# Minibinder variants against a betaproteobacterial helix-turn-helix protein

Target, a helix-turn-helix domain-containing protein from Betaproteobacteria: MPTLAKPTPTTFGRRLREARLMAALTQEKLGVAIGLDEGTATVRIGRYETGVHEPSHSVIERLAEVLGVLPPFFHCRDDDLAEVILAWSKLTPANRFQITEFVRSLPVEQRRSS

Starting binder, 78 residues: SYKKLLEALGILKNALKESMPKRSAAARADLARTKSPKTRKSIERVIKMSEEYAQRLIDHIERMEREAAKKLKEAEAS

The binder's two helices lie across a mostly helical site that mixes nonpolar target residues, such as L21, M22, A87 and F102, with charged ones, such as E18, K29 and E83. All structures and binding effects here, however plausible, are computed predictions and not measurements. Each mutation is made in the template, meaning the best binder so far.

1. Binder M64, on helix 2, has no stable contact with the target. How does predicted affinity change with M64→K? It falls. The design yields no reliable bound structure, so there are no contacts to explain the drop. The starting binder remains the template.

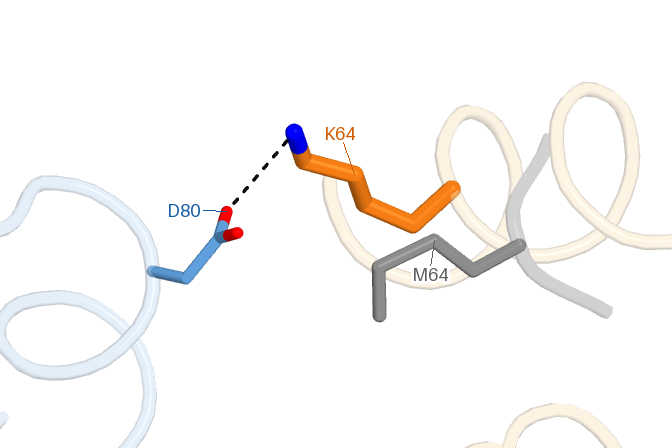
M64→K near target D80, with the old side chain in gray, the new one in orange and the target in blue. Here and below, any dashes link polar atoms that lie close in one sampled model; some don't hold up in repeat predictions, and the text doesn't count them.

2. Binder M20, on helix 1, also lacks a steady partner. Is M20→H a gain, a loss or neutral? A predicted gain, and H20 enters the template. The histidine rests against target M22, and its compact ring may settle there more readily than a flexible methionine.

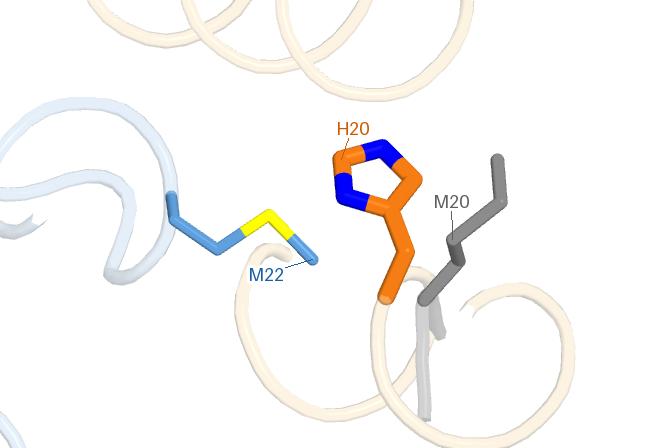
M20→H beside target M22.

3. Binder M49, on helix 2, touches target L21. Is M49→E a good or bad idea for binding? A good one: predicted affinity rises sharply, and E49 is carried forward. The glutamate still touches L21 and adds a salt bridge to target R17, the likely source of the gain. Binder S50 and Y53 also come to lie against L21.

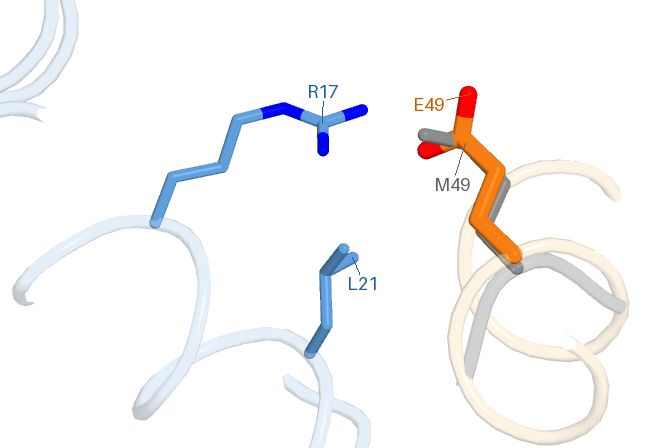
M49→E with target R17 and L21.

4. Binder S50, on helix 2, hydrogen-bonds to the backbone of target L21 and nestles against L21 and A24. What does S50→Y do to predicted affinity? It falls steeply, so S50 stays. No dependable binding arrangement emerges, probably because a large ring cannot fit so near the target's backbone.

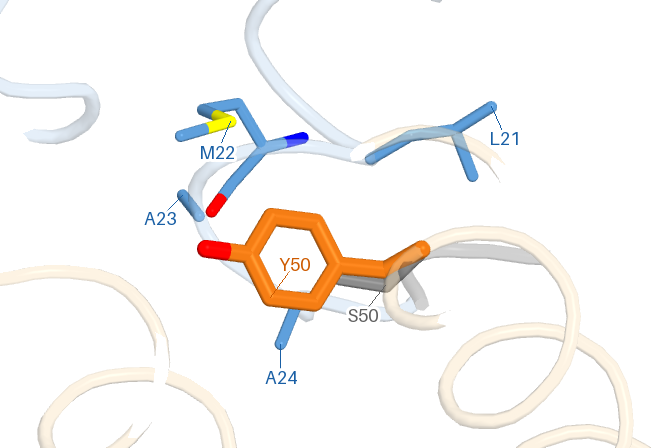
S50→Y laid onto the template's pose, with target L21, M22, A23 and A24.

5. Binder I11, on helix 1, sits against target N95, Q98 and I99. Does I11→Y count as a gain, a loss or neutral? A large predicted loss, and I11 is kept. This design cannot be placed on the target with confidence. Tyrosine may be too long for the space that isoleucine fills.

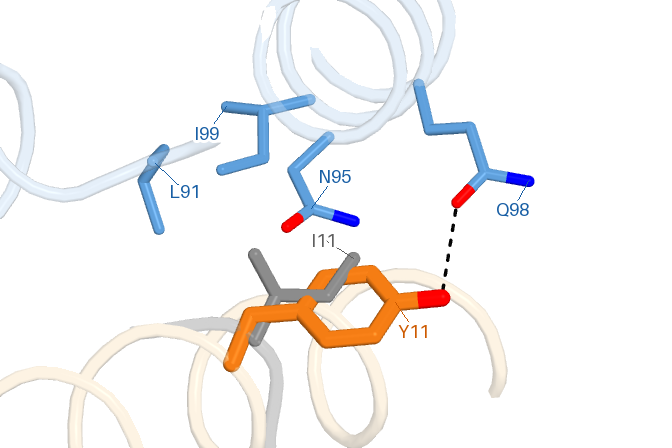
I11→Y among target L91, N95, Q98 and I99.

6. Binder L57, on helix 2, touches target E83. Is L57→H a good idea? No, predicted binding drops sharply, and L57 stays. Histidine hydrogen-bonds to target E18 and E83 and touches M22 and L86, but binder L16 and H20 lose contact with M22. The new bonds may not repay the cost of burying polar groups and disturbing nearby packing.

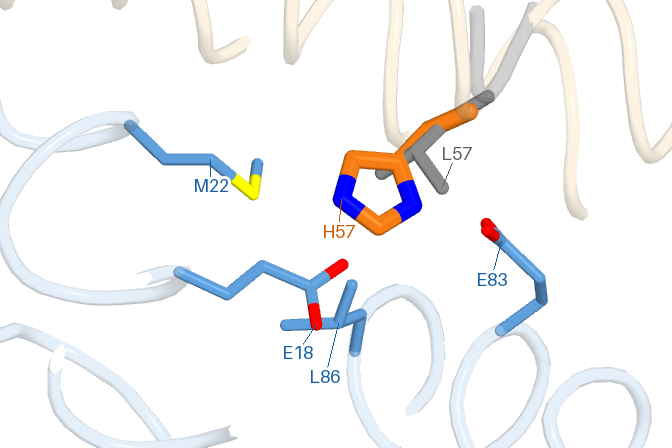
L57→H with target E18, M22, E83 and L86.

7. Binder A15, on helix 1, lies against target K90. How does predicted affinity respond to A15→V? It falls a long way, leaving the template unchanged. Valine reaches target L91 as well as K90, while binder L16 loses target L86 and A87, and binder H20 loses target M22. The branched side chain seems to prop its neighbors away from the surface.

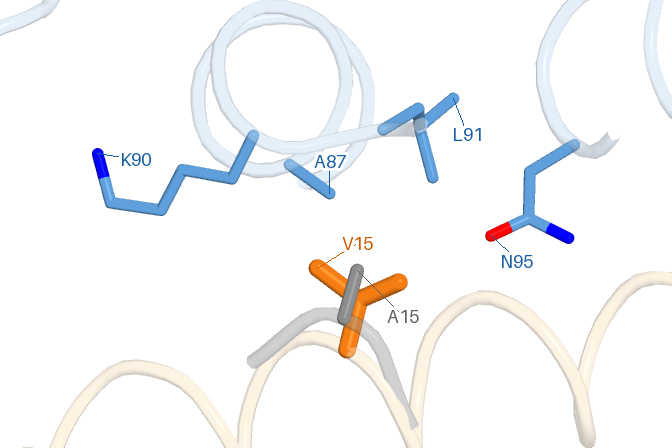
A15→V with target A87, K90, L91 and N95.

8. Binder Y53, on helix 2, covers target E18, L21 and M22. Gain, loss or neutral for Y53→L? A large predicted loss, so Y53 stays. Leucine retains E18 and M22 but misses L21, and contacts along binder helix 1 rearrange. It probably cannot replace the broad face of the ring.

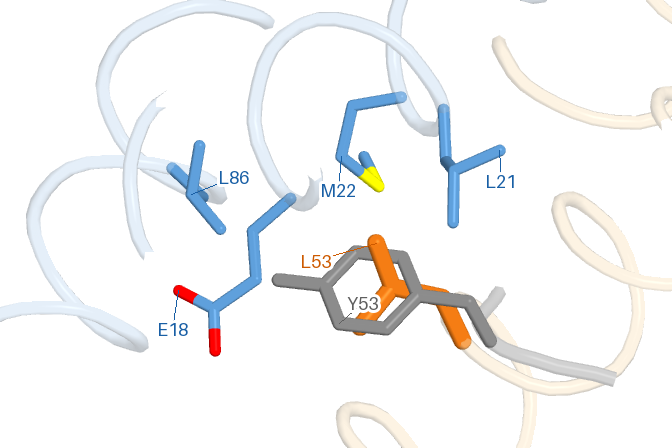
Y53→L with target E18, L21, M22 and L86.

9. With binder L57 resting on target E83, would L57→F help or hurt binding? It is predicted to hurt badly and is not kept. No trustworthy complex is obtained. Since histidine also fares poorly, this position may suit leucine's shape better than a rigid ring, polar or not.

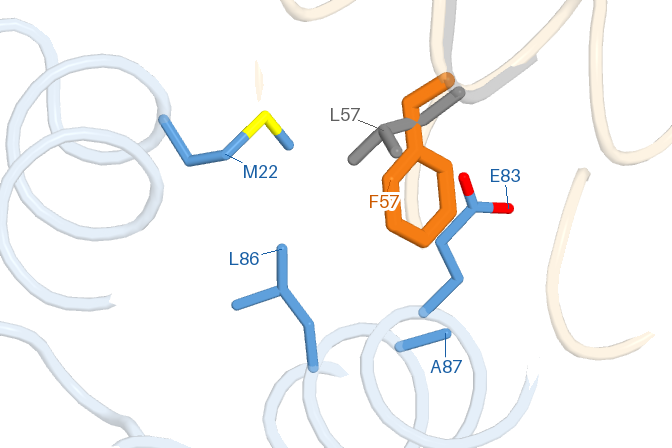
L57→F with target M22, E83, L86 and A87.

10. Binder S50 touches target L21 and A24 and hydrogen-bonds to the L21 backbone. Where does predicted affinity go with S50→A? Far down, and the template keeps serine. Alanine touches only A24, and the hydrogen bond is gone. Together with the tyrosine result, this suggests that both small size and the hydroxyl matter.

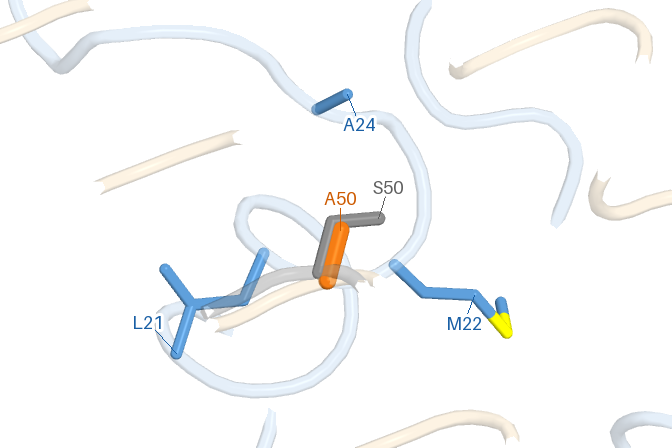
S50→A with target L21, M22 and A24.

11. Binder S19, on helix 1, leans on target K90. Is S19→A a gain, a loss or neutral? Neutral: predicted binding is about the same, and the template stands. Alanine touches K90 too, so this serine's hydroxyl appears to contribute little.

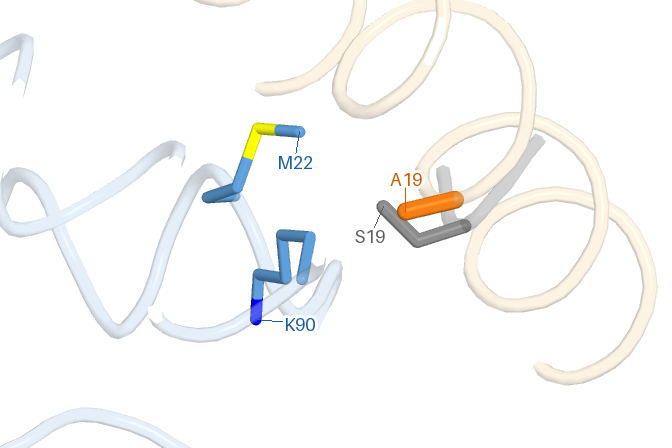
S19→A with target M22 and K90.

12. Binder Y53 spans target E18, L21 and M22. Is Y53→F a good or bad idea? A bad one, as predicted binding drops and Y53 is retained. Phenylalanine keeps all three contacts and adds target L86, but binder L16 loses L86, and binder H20 and A54 lose M22. The drop is milder than with leucine, suggesting that the ring does much of the work and the hydroxyl adds something.

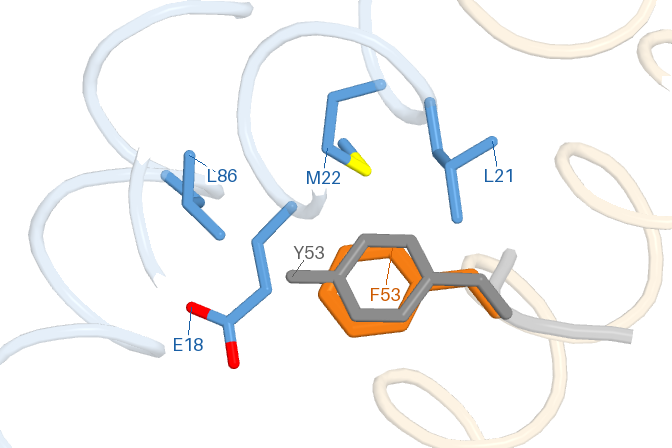
Y53→F with target E18, L21, M22 and L86.

13. Binder M64 still has no steady partner, and the template now carries H20 and E49. How does M64→K change predicted affinity here? It rises, and K64 joins the template. Lysine forms salt bridges with target D80 and E83, plausibly complementing this acidic patch. The same mutation fares worse in design 1, so its benefit seems to depend on H20, E49 or both.

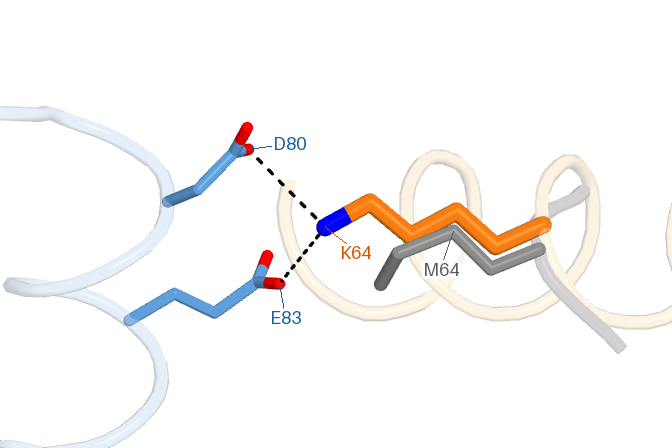
M64→K with target D80 and E83.

14. Binder H20 rests on target M22. Should H20→F be called a gain, a loss or neutral? A large predicted loss, so H20 remains. Phenylalanine still touches M22, but binder R23 loses its hydrogen bonds to the backbone of target V66 and L67. Histidine outranks both methionine and phenylalanine, perhaps because a small polar ring fits without displacing its neighbors.

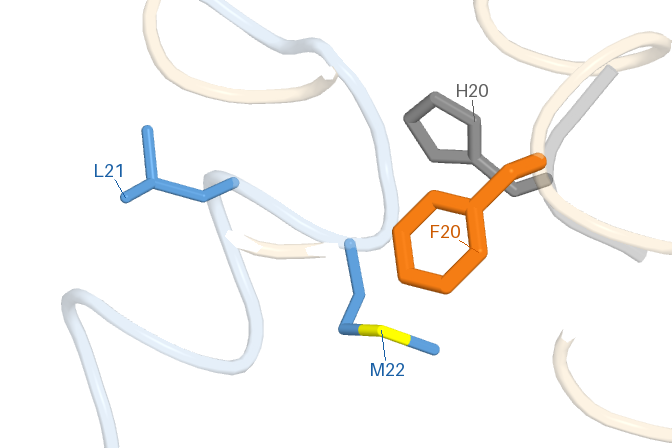
H20→F with target L21 and M22.

15. Binder A15 still touches target K90. With K64 in the template, is A15→V a good idea? No, predicted binding again drops sharply, and A15 stays. Valine meets target A87 and K90, while binder I11 loses target Q98 and I99 and binder L16 loses A87. Similar outcomes on two templates suggest that there is little spare room here.

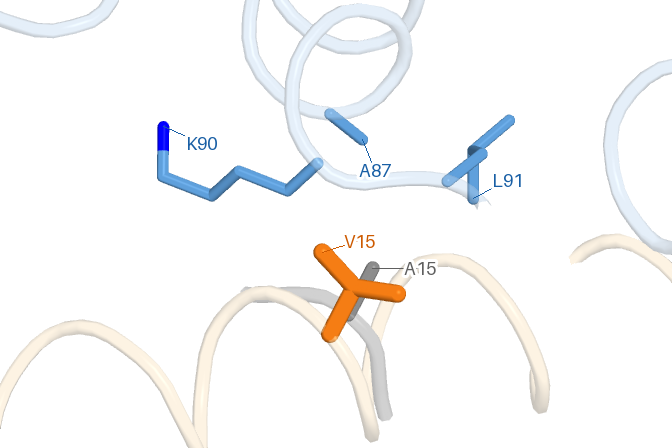
A15→V with target A87, K90 and L91.

16. Binder P21, within helix 1, makes no lasting target contact. What happens to predicted affinity with P21→S? It rises, and S21 is carried forward. Serine has no steady partner either, though binder L57 regains contact with target E83. Proline lacks the backbone NH needed for helical hydrogen bonding, so replacing it probably steadies the helix.

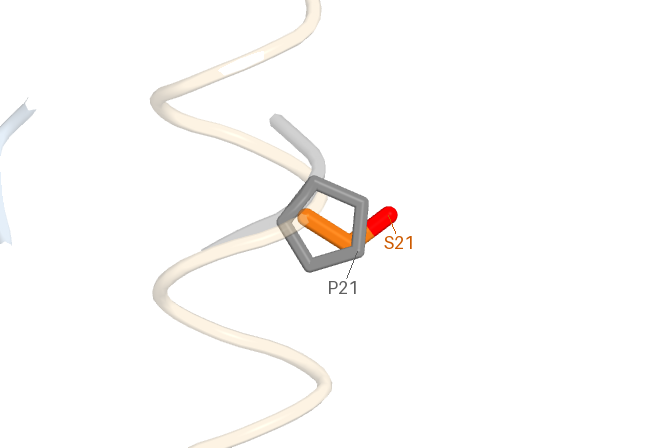
P21→S, with no target residue close enough to be drawn.

17. Binder L12, on helix 1, sits against target A87 and I99. Gain, loss or neutral for L12→R? A large predicted loss, and L12 is kept. Arginine forms a salt bridge with target E83, but the binder shifts and its K4, L5 and A8 all leave target F102. A charge on this nonpolar patch likely forces a poorer overall fit.

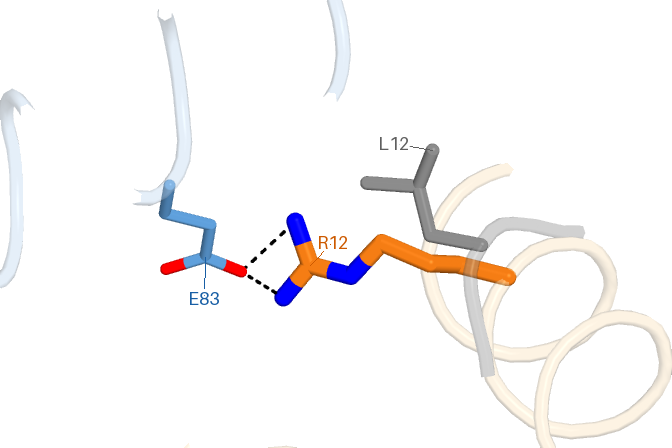
L12→R with target E83, the old binder laid onto the new pose.

18. Binder R23, on helix 1, touches target A23 and hydrogen-bonds to the backbone of target V66 and L67. Is R23→L a good or bad idea? Bad: predicted binding drops, and R23 stays. Leucine keeps the A23 contact, but its side chain cannot donate hydrogen bonds, which probably explains the loss.

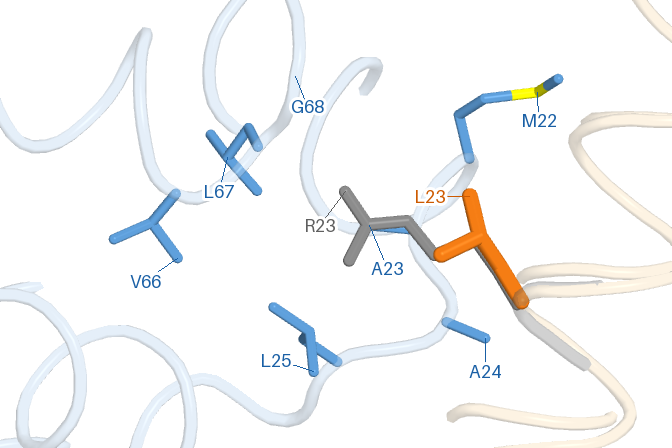
R23→L with target M22, A23, A24, L25, V66, L67 and G68.

The best design combines M20→H, P21→S, M49→E and M64→K, and is predicted to bind far better than the start: SYKKLLEALGILKNALKESHSKRSAAARADLARTKSPKTRKSIERVIKESEEYAQRLIDHIERKEREAAKKLKEAEAS

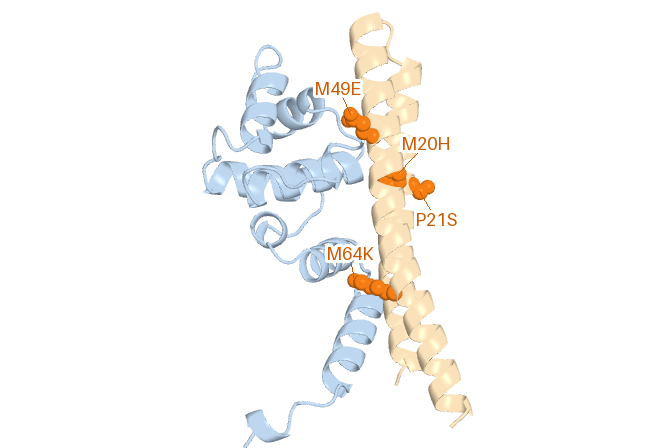
The final complex, with the target in pale blue, the binder in pale orange and side chains that differ from the start as orange spheres.

What does this target want from a binder? Around target L21 and M22, the predictions favor a small hydrogen-bonding serine at binder position 50, tyrosine at 53, histidine at 20 and leucine at 57. Along the target stretch from A87 to I99, they favor the binder's aliphatic I11 and L12 and small A15, while position 19 accepts serine or alanine. Around this core, they favor binder E49 opposite target R17, binder R23 against the target backbone and, with H20 and E49 present, binder K64 opposite target D80 and E83.

The predictions argue against extra bulk at binder positions 11, 15 and 50, rings at 57, phenylalanine at 20, arginine at 12 and proline at 21. New polar contacts appear to help only when the surrounding packing largely survives.